# Mutating a minibinder against a bacterial galactosyldiacylglycerol synthase

The target is a bacterial galactosyldiacylglycerol synthase.

Target sequence: MKSLHDKSSGELIGEINEKQIQFLIDKLVEEDSTDQDYYINQDQLEQFEKNEGDKTLLQMLKDALGTNDDMDIVWTKS

Starting binder: NNNGSGEAERRRRYLIMRYTIFIAELIAKLRSLQRALAASSSKVSRADLRRRIMLTQREIAFNQRKLARVKAQ

Backbone model:
Amino acid sequence: MKSLHDKSSGELIGEINEKQIQFLIDKLVEEDSTDQDYYINQDQLEQFEKNEGDKTLLQMLKDALGTNDDMDIVWTKS
Amino acid sequence: NNNGSGEAERRRRYLIMRYTIFIAELIAKLRSLQRALAASSSKVSRADLRRRIMLTQREIAFNQRKLARVKAQ
Repeated sequence: MKSLHDKSSGELIGEINEKQIQFLIDKLVEEDSTDQDYYINQDQLEQFEKNEGDKTLLQMLKDALGTNDDMDIVWTKS
Repeated sequence: NNNGSGEAERRRRYLIMRYTIFIAELIAKLRSLQRALAASSSKVSRADLRRRIMLTQREIAFNQRKLARVKAQ
């Protein structure tokens, strides 16, 4: 399990498991070892929902994004 | 030169390739959205397309910054 946070605010989005982490890596370009942040926007979330993405993860991201256009997210190790 | 340096350079080149391909795909998406906007007369559809264009441009910019950082390593 890893903790997922909004990079800008530091606010906790939720806890994610290995399957959910792999989903993010598969849909976005793999980060190098020095940075584990991703860019998420409303358009990407809509596309992930259309393609039957992980519902729990997508709901966490939707709740965290709210009415904002986009955000950067990070996860922390263990 | 040591073998650790060679592995790091291969990883760097791999990431450069991955970001370059991904950015090219995003540019293709952007062009498709721009064509859809040019063909659309619906007020609601045009507003949605402009928003998607803006967000796609932000995604390109984000990945271009990531690519630049990898190239600088």

All structures and binding changes here are computational predictions, not experimental observations.

## Round 1: R52Y/K66N/R69Y

R52Y/K66N/R69Y ranks far lower than the starting design, which remains the incumbent. Originally, binder Arg52 forms salt bridges with target Asp43 and Glu46, and Lys66 with target Glu31, Asp35 and Asp37, while Arg69 is peripheral. The variant cannot be placed reliably, but losing positive charge against this acidic surface is a likely cause.

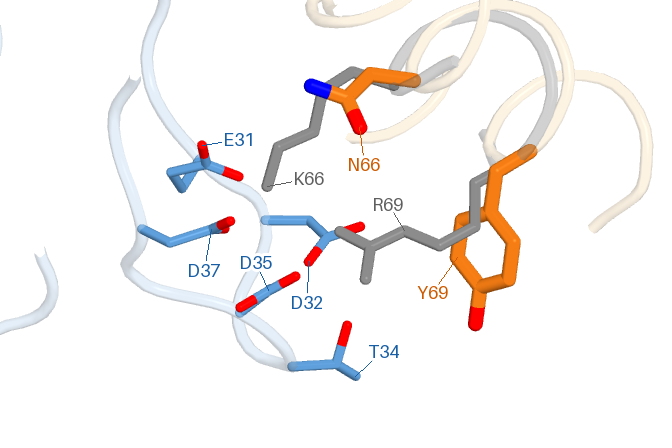
K66N/R69Y overlaid on the incumbent's pose near target Glu31, Asp35 and Asp37, with old side chains gray, new ones orange and target residues blue. These views use one predicted model apiece and draw its polar contacts as dashes; the discussion ignores those that don't recur across predictions.

## Round 2: R11Y/R51Y/R58V

R11Y/R51Y/R58V is predicted to impair binding severely. Binder Arg11 and Arg51 only graze the target, but Arg58 pairs with target Asp69 and Asp70. Valine cannot replace those salt bridges, a plausible explanation, though the variant's pose is uncertain.

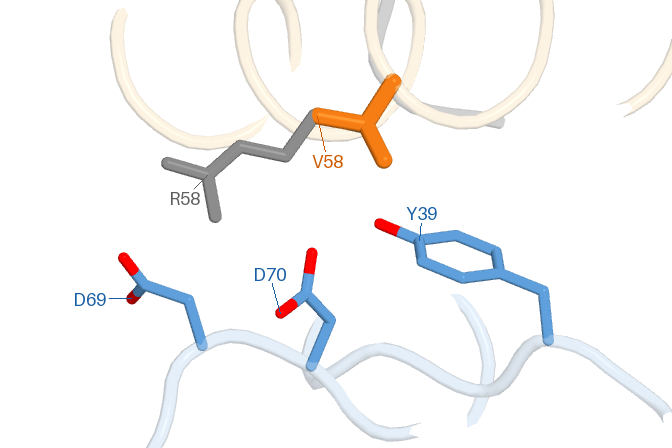
R58V overlaid on the incumbent's pose beside target Tyr39, Asp69 and Asp70.

## Round 3: L15T/E59Y/N63F

With L15T/E59Y/N63F, predicted affinity is lower. In the incumbent, Leu15 rests against target Asp32, Glu59 touches target Tyr39 and hydrogen-bonds to Gln44, and Asn63 has no consistent partner. The new aromatic rings may crowd the interface, but no dependable structure confirms this.

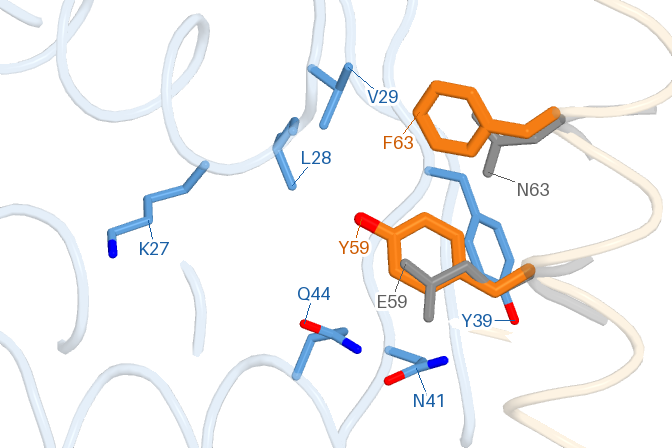
E59Y/N63F with target Leu28, Val29, Tyr39 and Gln44.

## Round 4: Y19K/S42G/E59Q

Y19K/S42G/E59Q ranks far higher and becomes the incumbent. On the binder's first helix, Tyr19 simply leans on target Val29, whereas Lys19 hydrogen-bonds to that residue's backbone and forms a salt bridge with target Glu30. On the second helix, Gln59 stays against target Tyr39 and Gln44 but loses the hydrogen bond, and Leu55 gains contact with target Asp43. Binder position 42, in the loop, has no lasting contact either way.

Adding a positive charge and removing a negative one should both suit an acidic target, though their contributions are not separated here.

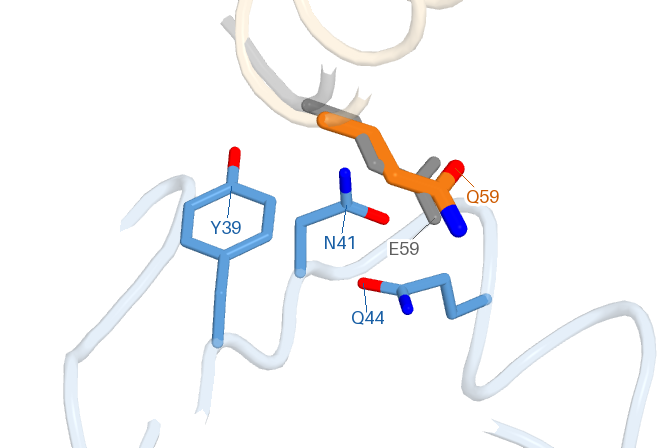
E59Q with target Tyr39, Asn41 and Gln44.

## Round 5: K19Y/F22M/Q59E

The modelled interaction gets much weaker with K19Y/F22M/Q59E. Binder Tyr19 gives up lysine's bonds to target Val29 and Glu30. Met22 keeps phenylalanine's contact with target Val29 and adds Leu28, while Glu59 regains its hydrogen bond to target Gln44. Those gains apparently cannot offset the two charge reversions.

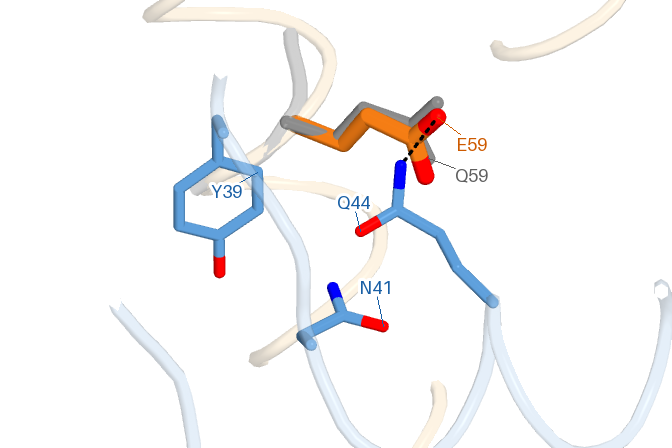
Q59E beside target Tyr39, Asn41 and Gln44.

## Round 6: L55P/R58A/Q59R

L55P/R58A/Q59R is strongly disfavored by the calculation. Binder Leu55 normally nestles among target Asn41, Asp43 and Asp69, with a backbone hydrogen bond to Asn41. No reliable pose emerges, but proline may distort the helix, alanine cannot keep Arg58's bridge to target Asp70, and Arg59 may be too large for glutamine's place.

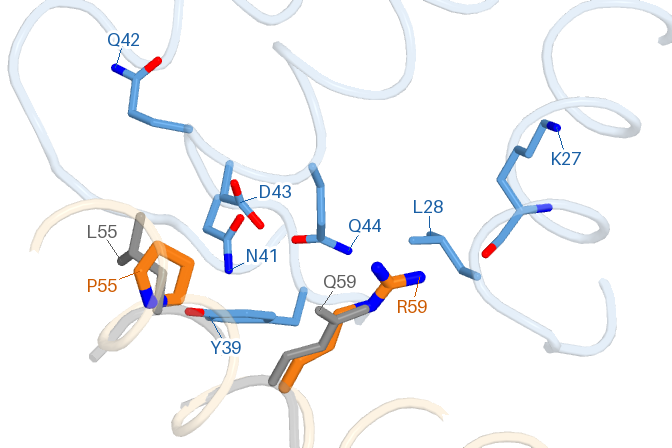
L55P/Q59R superimposed on the incumbent's pose near target Tyr39, Asn41, Asp43 and Gln44.

## Round 7: L15V/L55A/R58K

Predicted affinity is much lower for L15V/L55A/R58K. Binder Val15 preserves the incumbent's contact with target Glu31, and Lys58 still bridges to target Asp70. Ala55, however, hardly reaches the target, making the loss of leucine's packing the likeliest cause.

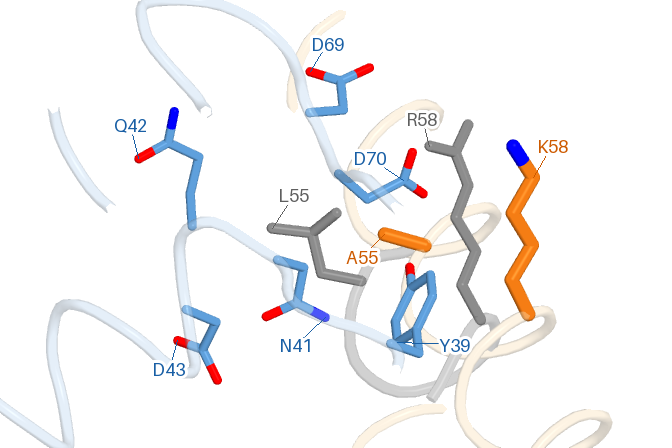
L55A/R58K with target Tyr39, Asn41, Asp43 and Asp70.

## Round 8: K19L/F22Y/K29R

K19L/F22Y/K29R ranks far below the incumbent. Binder Tyr22 adds a hydrogen bond to target Gln44, and Arg29 retains lysine's salt bridge to target Asp43. Leu19 offers only packing against target Val29, so the missing polar bonds are again suspect. Binder Gln59 also loses contact with target Gln44.

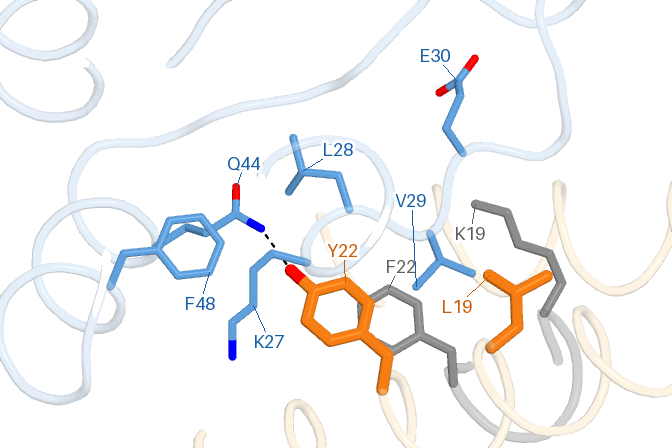
K19L/F22Y near target Val29, Glu30 and Gln44.

## Round 9: K19Y/K43F/R50Q

The calculation heavily disfavors K19Y/K43F/R50Q. Binder positions 43 and 50 have no regular target partner before or after, while Tyr19 loses the bonds to target Glu30 and the Val29 backbone. That points to Lys19, although the other mutations also remove positive charge.

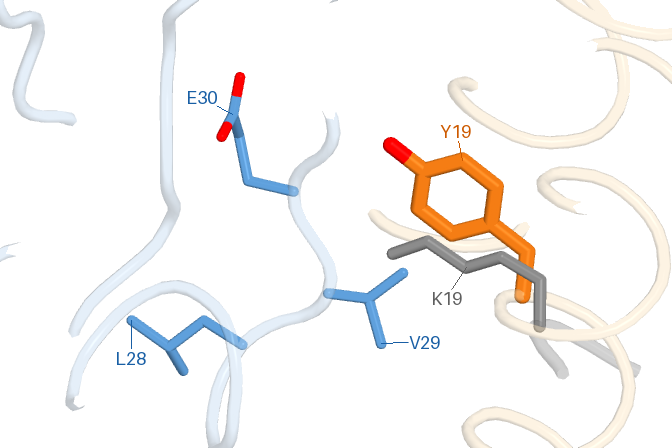
K19Y with target Leu28, Val29 and Glu30.

## Round 10: L15Y/K19F/L55K

For L15Y/K19F/L55K, the modelled interaction is far weaker. The new contacts are unresolved, but phenylalanine cannot reproduce binder Lys19's salt bridge. Lys55 may also fit leucine's packing site poorly, despite the target acids nearby.

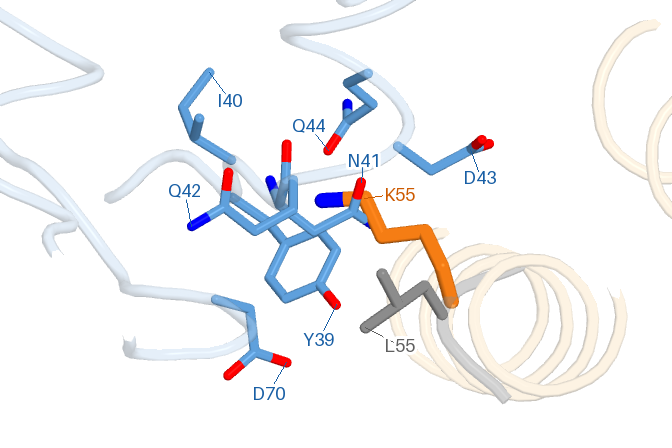
L55K overlaid on the incumbent's pose near target Asn41, Asp43 and Asp70.

## Round 11: L15K/K29H/L55D

L15K/K29H/L55D is predicted to impair binding greatly. Binder Lys15 gains a salt bridge to target Asp32, but His29 trades its predecessor's bridge to target Asp43 for a hydrogen bond. Asp55 bonds to the backbone of that same aspartate, yet brings a negative charge beside it. Poorer charge matching there may outweigh the new bonds.

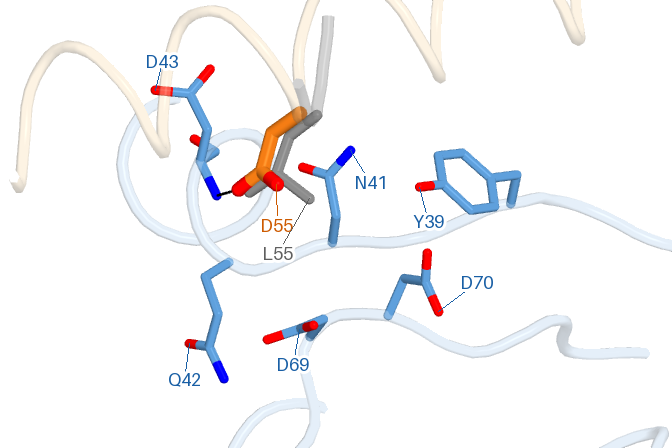
L55D among target Asn41, Asp43, Asp69 and Asp70.

## Round 12: R18I/K19V/F62L

R18I/K19V/F62L ranks much lower. In the incumbent, Arg18 touches target Val29, and Phe62 lies across target Asp37, Tyr38 and Tyr39. Leucine probably covers that patch less well, and valine lacks Lys19's charge, though the variant's placement is too uncertain to check.

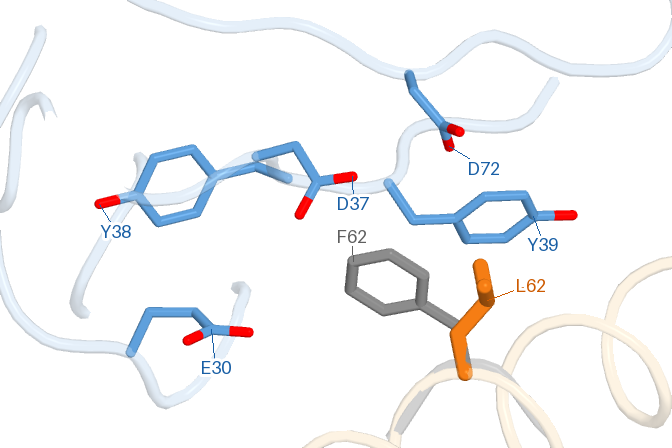
F62L superimposed on the incumbent's pose by target Asp37, Tyr38 and Tyr39.

## Round 13: K19Y/M54R/Q59E

Predicted affinity falls sharply with K19Y/M54R/Q59E. Binder Met54 only brushes target Asp69, and without a trustworthy pose it is unclear whether arginine reaches it. The reversions at binder positions 19 and 59, shared with round 5, are the likelier problem.

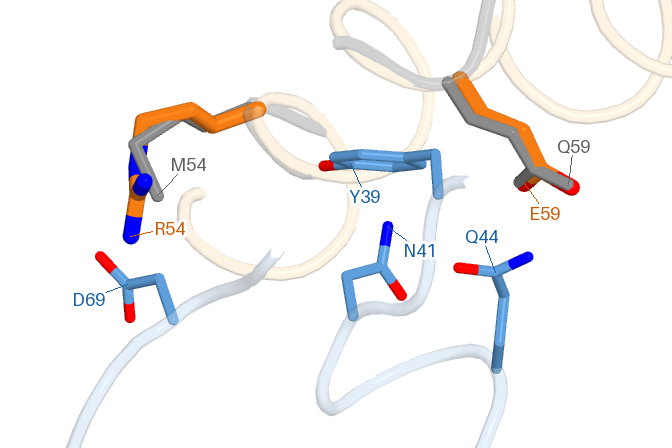
M54R/Q59E overlaid on the incumbent's pose near target Tyr39, Gln44 and Asp69.

## Round 14: L15R/R18F/N63D

L15R/R18F/N63D makes the modelled interaction much weaker. Binder Arg15 adds a hydrogen bond to the backbone of target Glu30, while Phe18 largely loses arginine's contact with target Val29. Asp63 replaces a marginal, neutral contact with a negative charge close to target Glu30, so repulsion plausibly contributes.

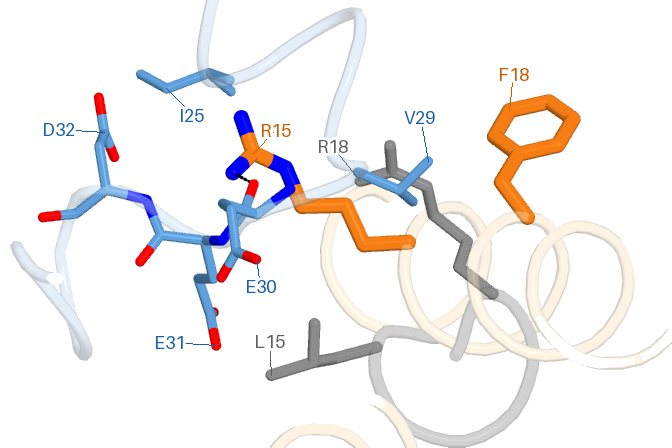
L15R/R18F beside target Val29, Glu30 and Glu31.

## Round 15: Q59E/F62Y/R65E

The calculation strongly disfavors Q59E/F62Y/R65E. Contacts alone do not explain it: binder Glu59 gains a hydrogen bond to target Gln44, and Tyr62 keeps the aromatic packing while bonding to the backbone of target Asp37. Binder position 65 has no steady partner, but the two new glutamates could repel the target at longer range.

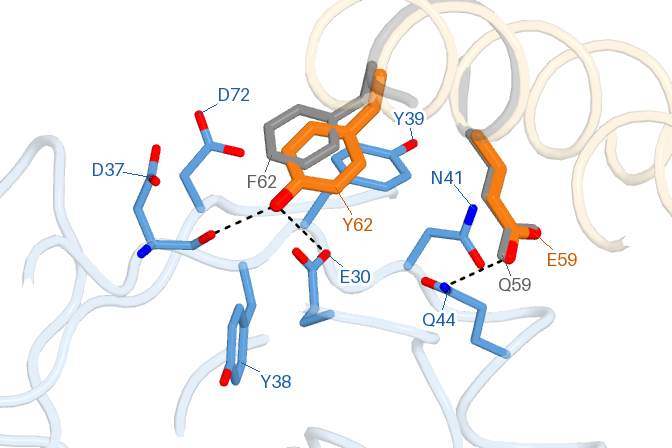
Q59E/F62Y with target Asp37, Tyr38, Tyr39 and Gln44.

## Round 16: R18F/K43A/R51H

R18F/K43A/R51H is predicted to improve binding and becomes the incumbent. Binder Arg51's salt bridge with target Glu46 gives way to His51 sitting against target Asp69 and hydrogen-bonding to it. Phe18 only skims target Val29, and binder position 43 stays out of contact. Histidine may fit this spot better, but no variant isolates it.

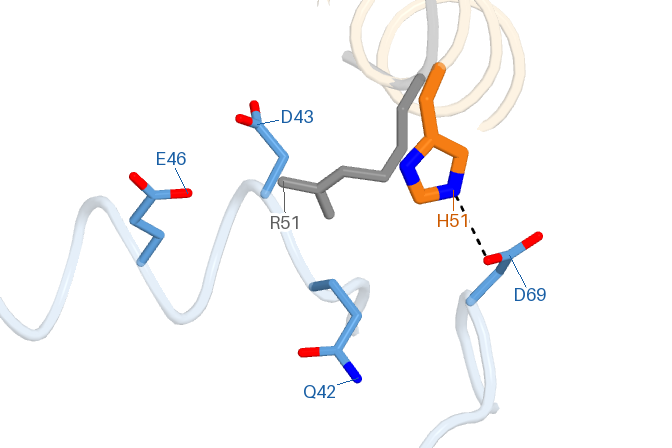
R51H near target Gln42, Asp43, Glu46 and Asp69.

## Round 17: R52Y/F62N/R69M

R52Y/F62N/R69M ranks far lower than the new incumbent. Its binding geometry is unresolved, but it removes both the Arg52 charge that pairs with target Asp43 and Glu46 and the Phe62 ring that covers target Tyr38 and Tyr39. Either probably matters more than binder Arg69's faint contact with target Asp37.

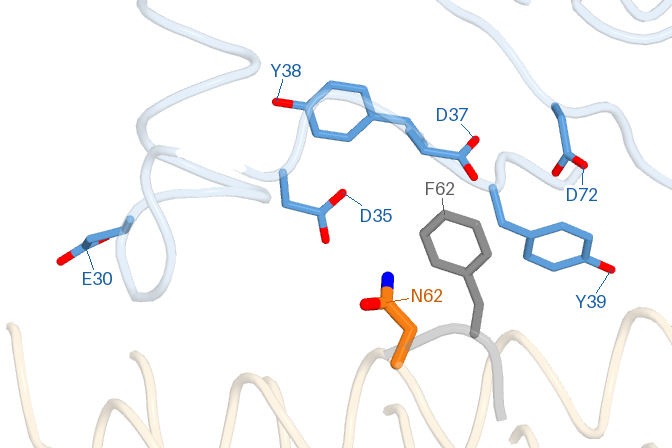
F62N with target Asp37, Tyr38 and Tyr39.

## Round 18: R11K/F18Y/F62V

With R11K/F18Y/F62V, predicted affinity is far lower. The mutations at binder positions 11 and 18 are conservative and peripheral, so shrinking Phe62 to valine is the likeliest cause, though no reliable pose shows the new contacts.

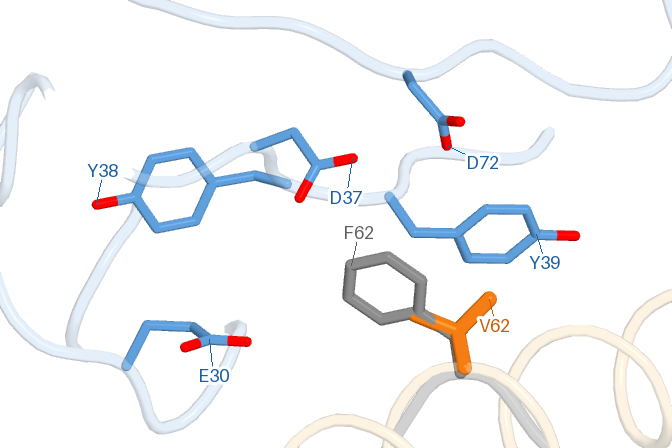
F62V overlaid on the incumbent's pose beside target Asp37, Tyr38 and Tyr39.

## The final design and what the predictions favor

The best design comes from round 16. It carries Y19K/S42G/E59Q plus R18F/K43A/R51H and ranks far higher than the start.

Final binder: NNNGSGEAERRRRYLIMFKTIFIAELIAKLRSLQRALAASSGAVSRADLRHRIMLTQRQIAFNQRKLARVKAQ

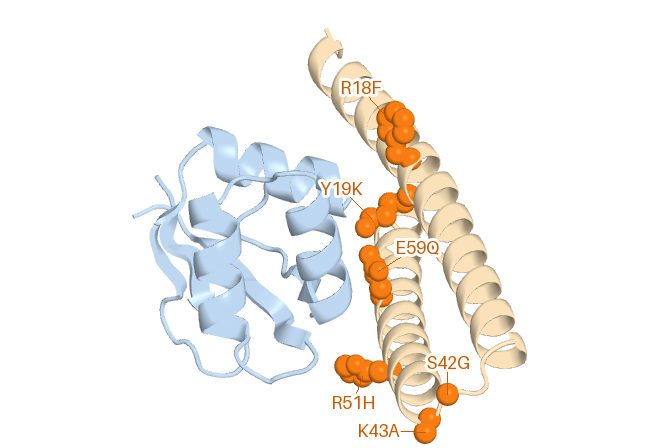
The final complex, with the target pale blue, the binder pale orange and side chains that differ from the start as orange spheres.

The predictions favor positive side chains placed against the target's acids. Binder Lys19 has the best support, reaching target Glu30 and the Val29 backbone. Binder Lys29 and Arg52 pair with target Asp43, Arg52 also with target Glu46, Arg58 with target Asp70, and Lys66 with target Glu30.

Between these charges, the calculation favors sizeable hydrophobic residues: binder Leu55 against target Asn41, Phe62 over target Tyr38 and Tyr39, and Phe22 on target Val29. The preferred design also has polar Gln59 by target Gln44 and His51 by target Asp69.

Because mutations always come in groups, single-position lessons are inferences. They argue against replacing binder Lys19, shrinking Leu55 or Phe62, removing the charge at 52 or 58, and putting acids at 55, 59 or 63, even when an acid adds a hydrogen bond.